# Substitutions in a minibinder against a Eubacteriales multidrug transporter

The target was a multidrug transporter from Eubacteriales, possibly a single domain of it.

Target sequence: MEPSKKDWKLFKDKIGSWQESYMEKLIKEYMTFLNDDLPASTKFWELEKKIKQDKKKPGVILELRKRDMLFDIIRLINDGVITMDNLSDFTDELRENVKVLQERLNYEI

Starting binder sequence: SLERLIRLLEYLVEVLMDPEEDDDDEDDDDDDGGGSAAARRRRASRSEKDRWRRKMMFIYYDILADVLEQMAASQ

Co-folded model of the target and the binder:
């Protein structure tokens, strides 16, 4: 399934700002964690672990491929990087596909 | 909407047949002497990839069942 030219351009134009906002949230979470009453060595090694884990998330690092766009959007929503509101300028076709997949994903549990 | 579900099945097949590469392990920061830190990182990466593969398989079969049910109901 190929995305529309409109949707692909929008995704490329927006992903950087979505990731920046998400990483701002991660930085705040790291600062809160580092302020906890814990041993310094625990903070150091847990922070390294948190950064390693977060680097695997599409809100931090994402290789942009057209065929993956729909799946990448699903991951971004599932991780809380974006919501449907962030997709308001996208085509109805994309938004409907996202809604259908998200509904099925939410019923998994 | 049946046409949409069929298109989504096609998409999910494409994603499942072309497994995602997780490049988070390309740092090559492994010190394989002890192995435990590298093993934990590889386990975490494999676990996340498996989690998303399972989610996609669930969605695929859920949509497939719906399509088959709708096709049966059309007769």
């Amino acid at each position: 399934m190929e995305p529309s030219k409109k949707d692909w351009k929008l995704f490329k134009d927006k992903i950087g700002s979505w990731q920046e906002s998400y990483m701002e949230k991660l930085i705040k979470e790291y600062m809160t964690f580092l302020n906890d009453d814990l041993p310094a060595s625990t903070k150091f090694w847990e922070l390294e672990k948190k950064i390693k884990q977060d680097k695997k998330k599409p809100g931090v690092i994402l290789e942009l491929r057209k065929r993956d766009m729909l799946f990448d959007i699903i991951r971004l929503i599932n991780d809380g990087v974006i919501t449907m509101d962030n997709l308001s300028d996208f085509t109805d076709e994309l938004r409907e596909n996202v809604k259908v997949l998200q509904e099925r994903l939410n019923y998994e549990i | 909407s049946l046409e949409r579900l069929i298109r989504l099945l096609e998409y999910l097949v494409e994603v499942l047949m072309d497994p995602e590469e997780d490049d988070d392990d390309e740092d090559d920061d492994d010190d394989d002497g002890g192995g435990s830190a590298a093993a934990r990182r590889r386990r975490a990466s494999r676990s996340e990839k498996d989690r998303w593969r399972r989610k996609m398989m669930f969605i695929y079969y859920d949509i497939l069942a719906d399509v088959l049910e709708q096709m049966a109901a059309s007769q």

All structures and binding effects were computed rather than measured, and could be wrong.

## Step 1: E20D

With E20D, predicted binding stayed about level. Binder position 20 lay in a loop, and neither glutamate nor the shorter aspartate kept a steady contact with the target. The starting design remained the reference, the best design so far.

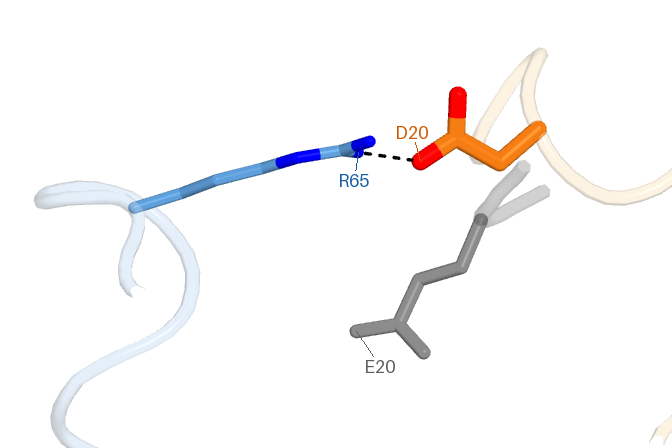
E20D near target R65, with the old binder laid onto the new pose; the old side chain is gray, the new one orange and target residues blue. The close-ups each come from a single predicted structure, whose polar contacts are dashed; only those that persist from model to model count as bonds in the text.

## Step 2: W52V

The complex formed with the W52V binder was predicted to be far looser than the reference complex. W52, in binder helix 2, had rested against target F71, I74, R75, N78 and L105. The variant could not be placed reliably, perhaps because valine was too small to cover this largely nonpolar patch. W52 was retained.

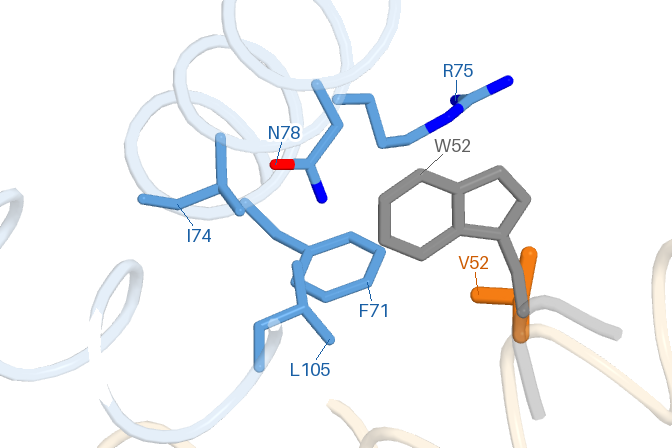
W52V with target F71, I74, R75, N78 and L105.

## Step 3: L8V + D22Q + I59L + D66Y

The L8V + D22Q + I59L + D66Y variant was predicted to bind far worse and was discarded. In the binder, L8 of helix 1 had contacted target N97, V100 and L101, while I59 and D66 of helix 2 had met target R104, by packing and by a salt bridge respectively. Loop residue D22 had no steady partner. The model gave no dependable arrangement, and no single substitution could be blamed.

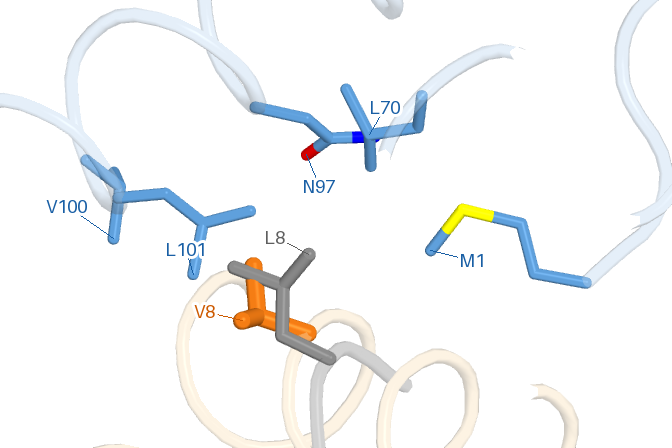
L8V with target M1, L70, N97, V100 and L101.

## Step 4: L5I + R7S + L8W + E14K

With L5I + R7S + L8W + E14K, all in binder helix 1, predicted binding fell sharply. L5 had only grazed the target, but R7 had paired with target E93, and E14 had hydrogen-bonded to the backbone of target M1. The binder's new position was uncertain. Tryptophan may have crowded the site that held L8, although this was not tested alone. The reference was unchanged.

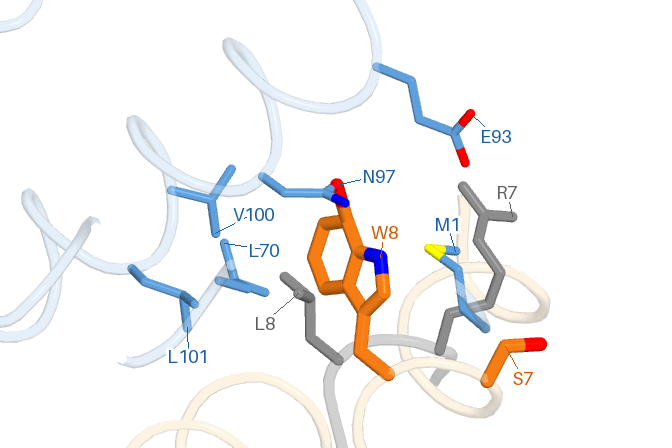
L8W and R7S with target M1, L70, E93, N97, V100 and L101.

## Step 5: R7E + E20D + A44R + F58R

The complex bearing R7E + E20D + A44R + F58R was likely looser than the reference complex, and the set was dropped. R7E replaced the salt bridge to target E93 with a close pairing of negative charges, a plausible cost. In helix 2, F58R turned packing against target E108 into a salt bridge, which evidently did not rescue the set. Binder D20 and R44 had no steady partners.

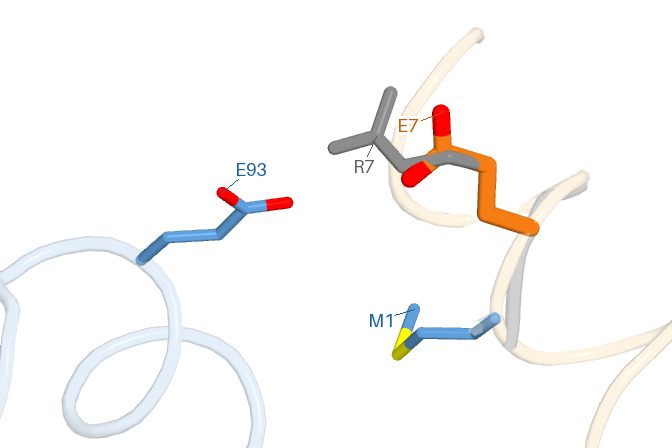
R7E with target M1 and E93.

## Step 6: R7A

The R7A variant was predicted to bind about as well as the reference and was not adopted. Alanine gave up the salt bridge to target E93 and merely brushed target M1. That bridge therefore seemed dispensable, perhaps because binder R4 also paired with E93.

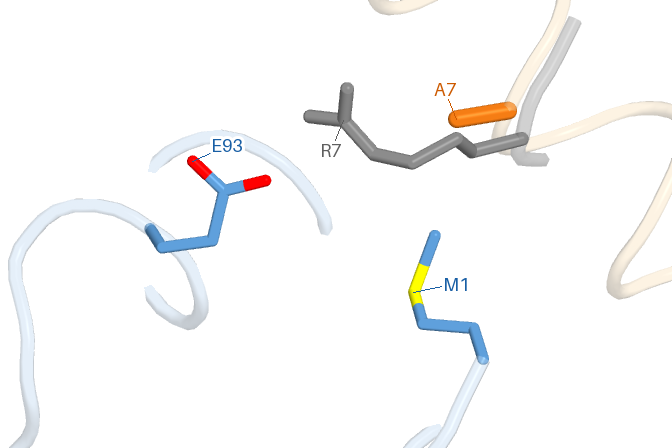
R7A with target M1 and E93.

## Step 7: E14F

With E14F, predicted binding held steady. The hydrogen bond to target M1 gave way to packing and a backbone hydrogen bond with target R67, while binder L8 gained contact with M1. The exchange appeared roughly even, and E14 was kept.

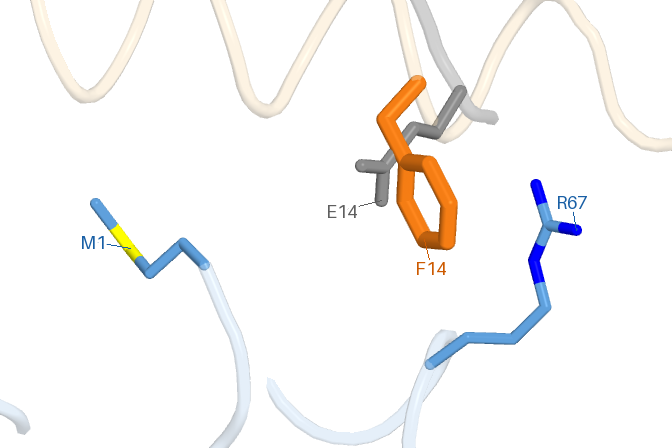
E14F with target M1 and R67.

## Step 8: W52F

The complex formed with the W52F binder was predicted to be tighter, and this variant became the reference. Phenylalanine kept the contacts with target F71, I74, R75 and N78 but lost L105. Elsewhere, binder Y11 gained a hydrogen bond to the backbone of target L70, and binder E48 reached target K56 while nearing the like-charged target D79. Taken with W52V, this suggested that the patch favored an aromatic ring, with the smaller ring allowing a better fit.

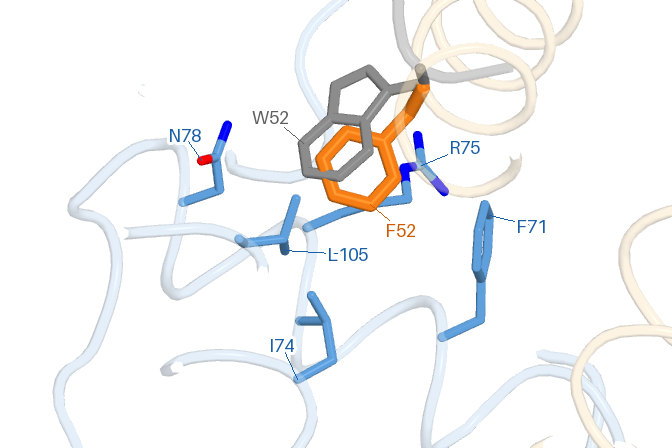
W52F with target F71, I74, R75, N78 and L105.

## Step 9: R7L + L12E + E14L + E20K

The R7L + L12E + E14L + E20K variant was predicted to bind much worse, lacked a reliable placement and was discarded. Positions 7 and 14 had each tolerated a nonpolar residue, and E20K removed a negative charge near target D68. Suspicion therefore fell on L12E, which put a charge in helix 1 where leucine had lightly touched target L101, but its effect was not isolated.

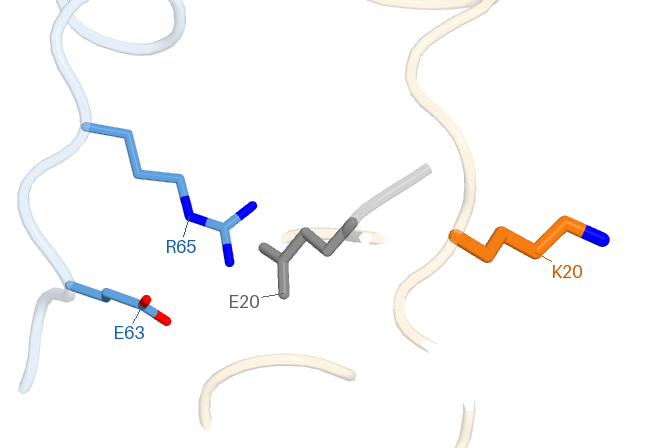
E20K near target E63 and R65, with the variant laid onto the earlier design's pose.

## Step 10: I63L

With I63L, predicted binding dropped steeply, so I63 was retained. Both isomers lay against target R104 from helix 2. However, binder R4 lost its salt bridge to target E93, and binder Y11 lost its hydrogen bond to target L70. Moving the side-chain branch may have disturbed how the helices sat, although the local contact did not explain so large a loss.

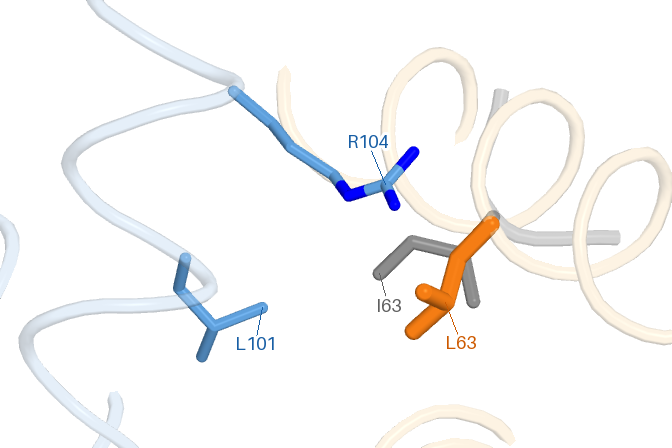
I63L with target L101 and R104.

## Step 11: V15Y + E26A + A44I + E48S

The complex bearing V15Y + E26A + A44I + E48S was likely tighter than the reference complex, and all four substitutions were carried forward. In helix 1, Y15 kept valine's contact with target F71 and added target D68. In helix 2, I44 lay against target K55 and I61, whereas alanine had met target K56. S48 traded glutamate's salt bridge with target R75 for hydrogen bonds to R75 and the K56 backbone, removing a negative charge near target D79. Loop position 26 still had no steady partner.

Binder L12 also reached target F71, although binder Y11 lost its hydrogen bonds to the target backbone and binder D18 came near target D68. Broader packing and relieved repulsion may both have helped, but the contributions could not be separated.

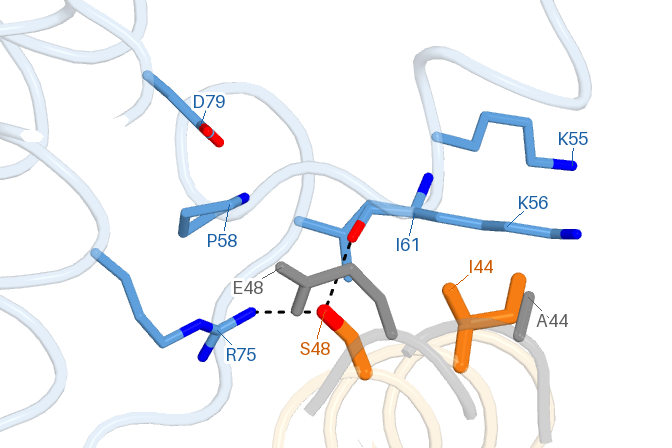
E48S and A44I with target K55, K56, P58, I61, R75 and D79.

## Step 12: M56I

The M56I variant was predicted to bind worse and was not kept. From binder helix 2, methionine had spanned target F71 and L105, whereas isoleucine reached only F71. A long, flexible side chain appeared to suit this gap better than a shorter, branched one.

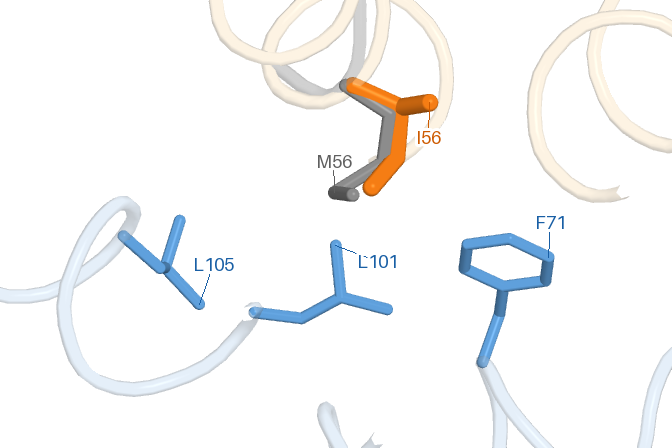
M56I with target F71, L101 and L105.

## Step 13: D18N

With D18N, predicted binding rose, and the variant became the reference. In the binder loop, aspartate had formed a salt bridge with target R65 but sat near the negative target D68. Asparagine made a backbone hydrogen bond with R65 and both hydrogen-bonded to and lay against target R67. Binder E14 lost a backbone hydrogen bond with R67, and binder E20 settled against R65, close to D68. A neutral amide probably suited this mixed-charge surface because it could bond without being repelled.

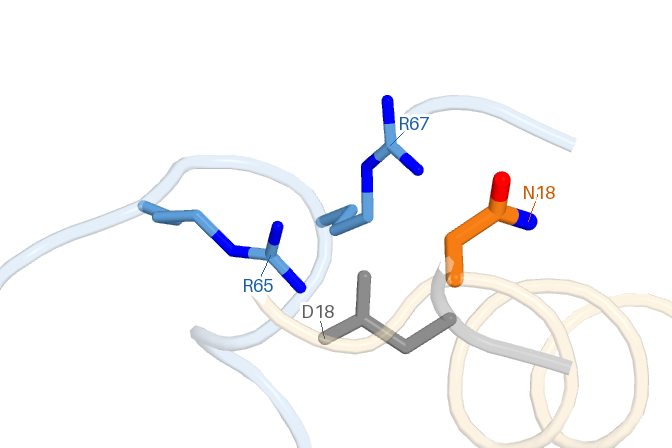
D18N with target R65 and R67.

## Step 14: L12K + E14Q + P19E + E20P

The complex bearing L12K + E14Q + P19E + E20P was predicted to be far looser, with no trustworthy binding geometry, and the set was dropped. Binder L12 had contacted target F71, E14 had formed a salt bridge with target R67, and P19 and E20 had bordered target R65. As in step 9, a charge at position 12 accompanied a large loss, but shifting the proline could also have reshaped the loop.

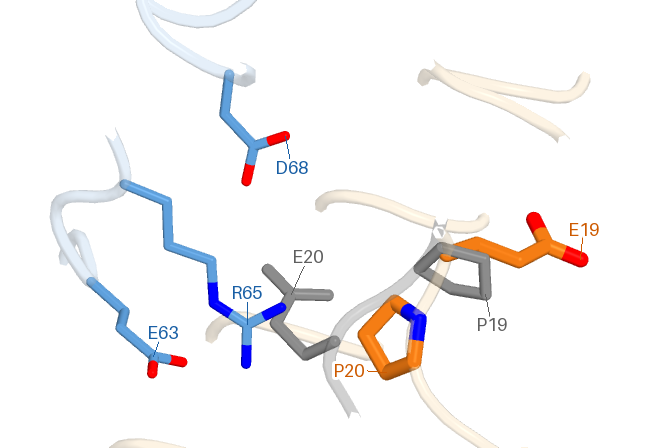
E20P and P19E with target E63, R65 and D68.

## Step 15: F58K

The F58K variant was predicted to bind worse, so F58 stayed. Neither residue at this helix 2 position made a steady target contact, yet binder R4 lost its salt bridge to target E93. The effect was presumably indirect, and the contacts did not reveal its cause.

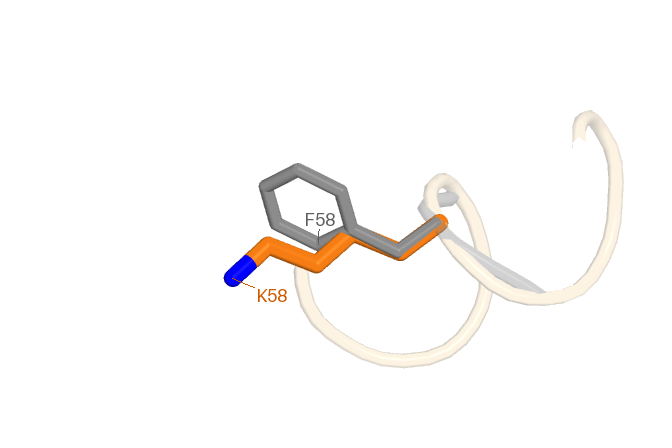
Close-up of F58K, with no target residue near enough to be drawn.

## Step 16: I63L

With I63L, now made on the updated reference, predicted binding fell, and isoleucine was again retained. Leucine still met target R104, and binder M56 gained contact with target L101, but binder R4 lost its bonds to target E93 and N97. The repeated loss at R4 suggested that the shape of residue 63 influenced how helix 1 was seated.

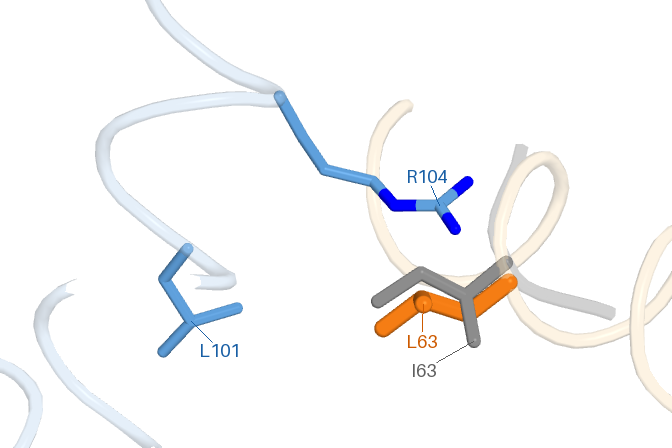
I63L with target L101 and R104.

## Step 17: P19S + R41F + R51A + D62N

The complex bearing P19S + R41F + R51A + D62N was likely looser than the reference complex, which was kept. In helix 2, R41F lost the contact with target I61, and D62N reduced a salt bridge with target R104 to a hydrogen bond while removing a like charge near target E108. P19S and R51A gave up only marginal contacts. The binder shifted, separating its Y15 from target D68 and loosening the loop's hold on target R65. The responsible substitution was not identified.

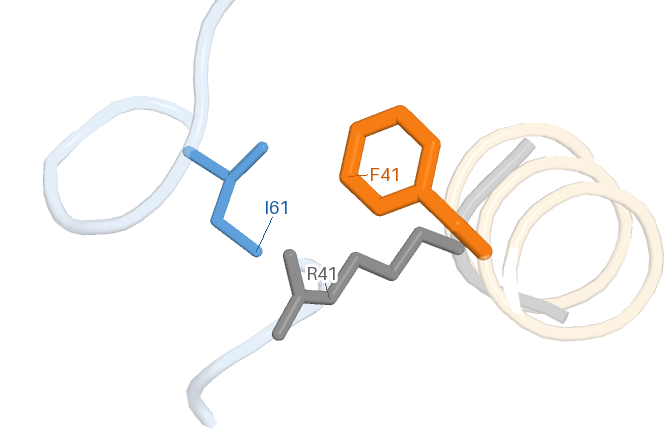
R41F near target I61, with the old binder laid onto the new pose.

## Step 18: R4L + R7S + Y15Q + K49R

The R4L + R7S + Y15Q + K49R variant was predicted to bind far worse and was discarded. Binder L4 lay against target N97, V100 and L101, but with S7 it left target E93 without either arginine partner. Q15 exchanged the ring's contacts with target D68 and F71 for a hydrogen bond to target R65, and binder N18 lost its hold on target R65 and R67. In helix 2, R49 kept lysine's salt bridges to target D68 and D72 and reached target F71, but approached the positive target R75. Any of these changes could have contributed.

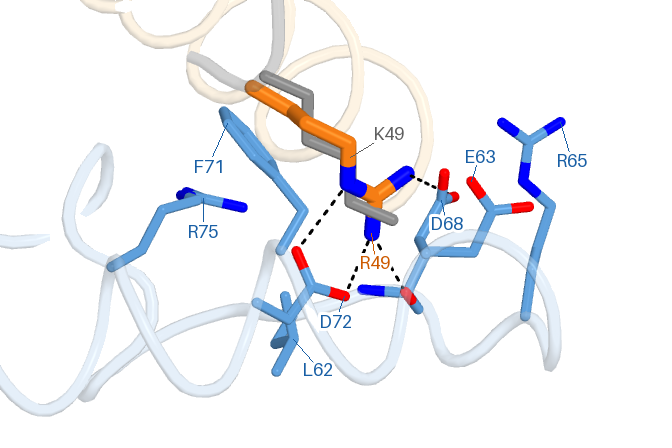
K49R with target L62, E63, R65, D68, F71, D72 and R75.

## Final design

The best design was the step 13 variant, which carried V15Y + D18N + E26A + A44I + E48S + F52 in place of W52. It was predicted to bind far better than the starting design, with a confidently modelled interface.

Final binder sequence: SLERLIRLLEYLVEYLMNPEEDDDDADDDDDDGGGSAAARRRRISRSSKDRFRRKMMFIYYDILADVLEQMAASQ

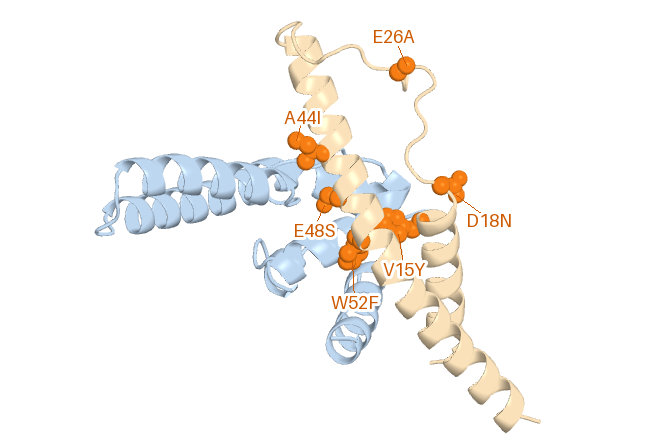
The final complex, with the target pale blue, the binder pale orange and side chains that differ from the start as orange spheres.

## What the predictions favored

The predictions favored a nonpolar core around target F71, supplied by binder Y11, L12, Y15, F52 and M56, with binder L8, I59 and I63 extending it toward target V100, L101, R104 and L105. Shape mattered where it was tested alone: phenylalanine surpassed tryptophan at position 52 and valine fared far worse, while methionine was preferred at 56 and isoleucine at 63.

Polar contacts surrounded this core. Binder R4 paired with target E93, binder K49 with target D68 and D72, and binder D62 and D66 with target R104, although none was tested alone. Neutral hydrogen-bonding residues appeared to suit mixed-charge regions: N18 beside target R65 and R67 and, on evidence from a combined step, S48 beside target K56 and R75. Binder positions 7, 14 and 20 tolerated the single substitutions tried.

The predictions argued against a small side chain at binder position 52, leucine at 63, isoleucine at 56 and lysine at 58. More tentatively, they disfavored charging position 12, resizing L8, placing an acid opposite target E93 or removing both arginines that paired with it.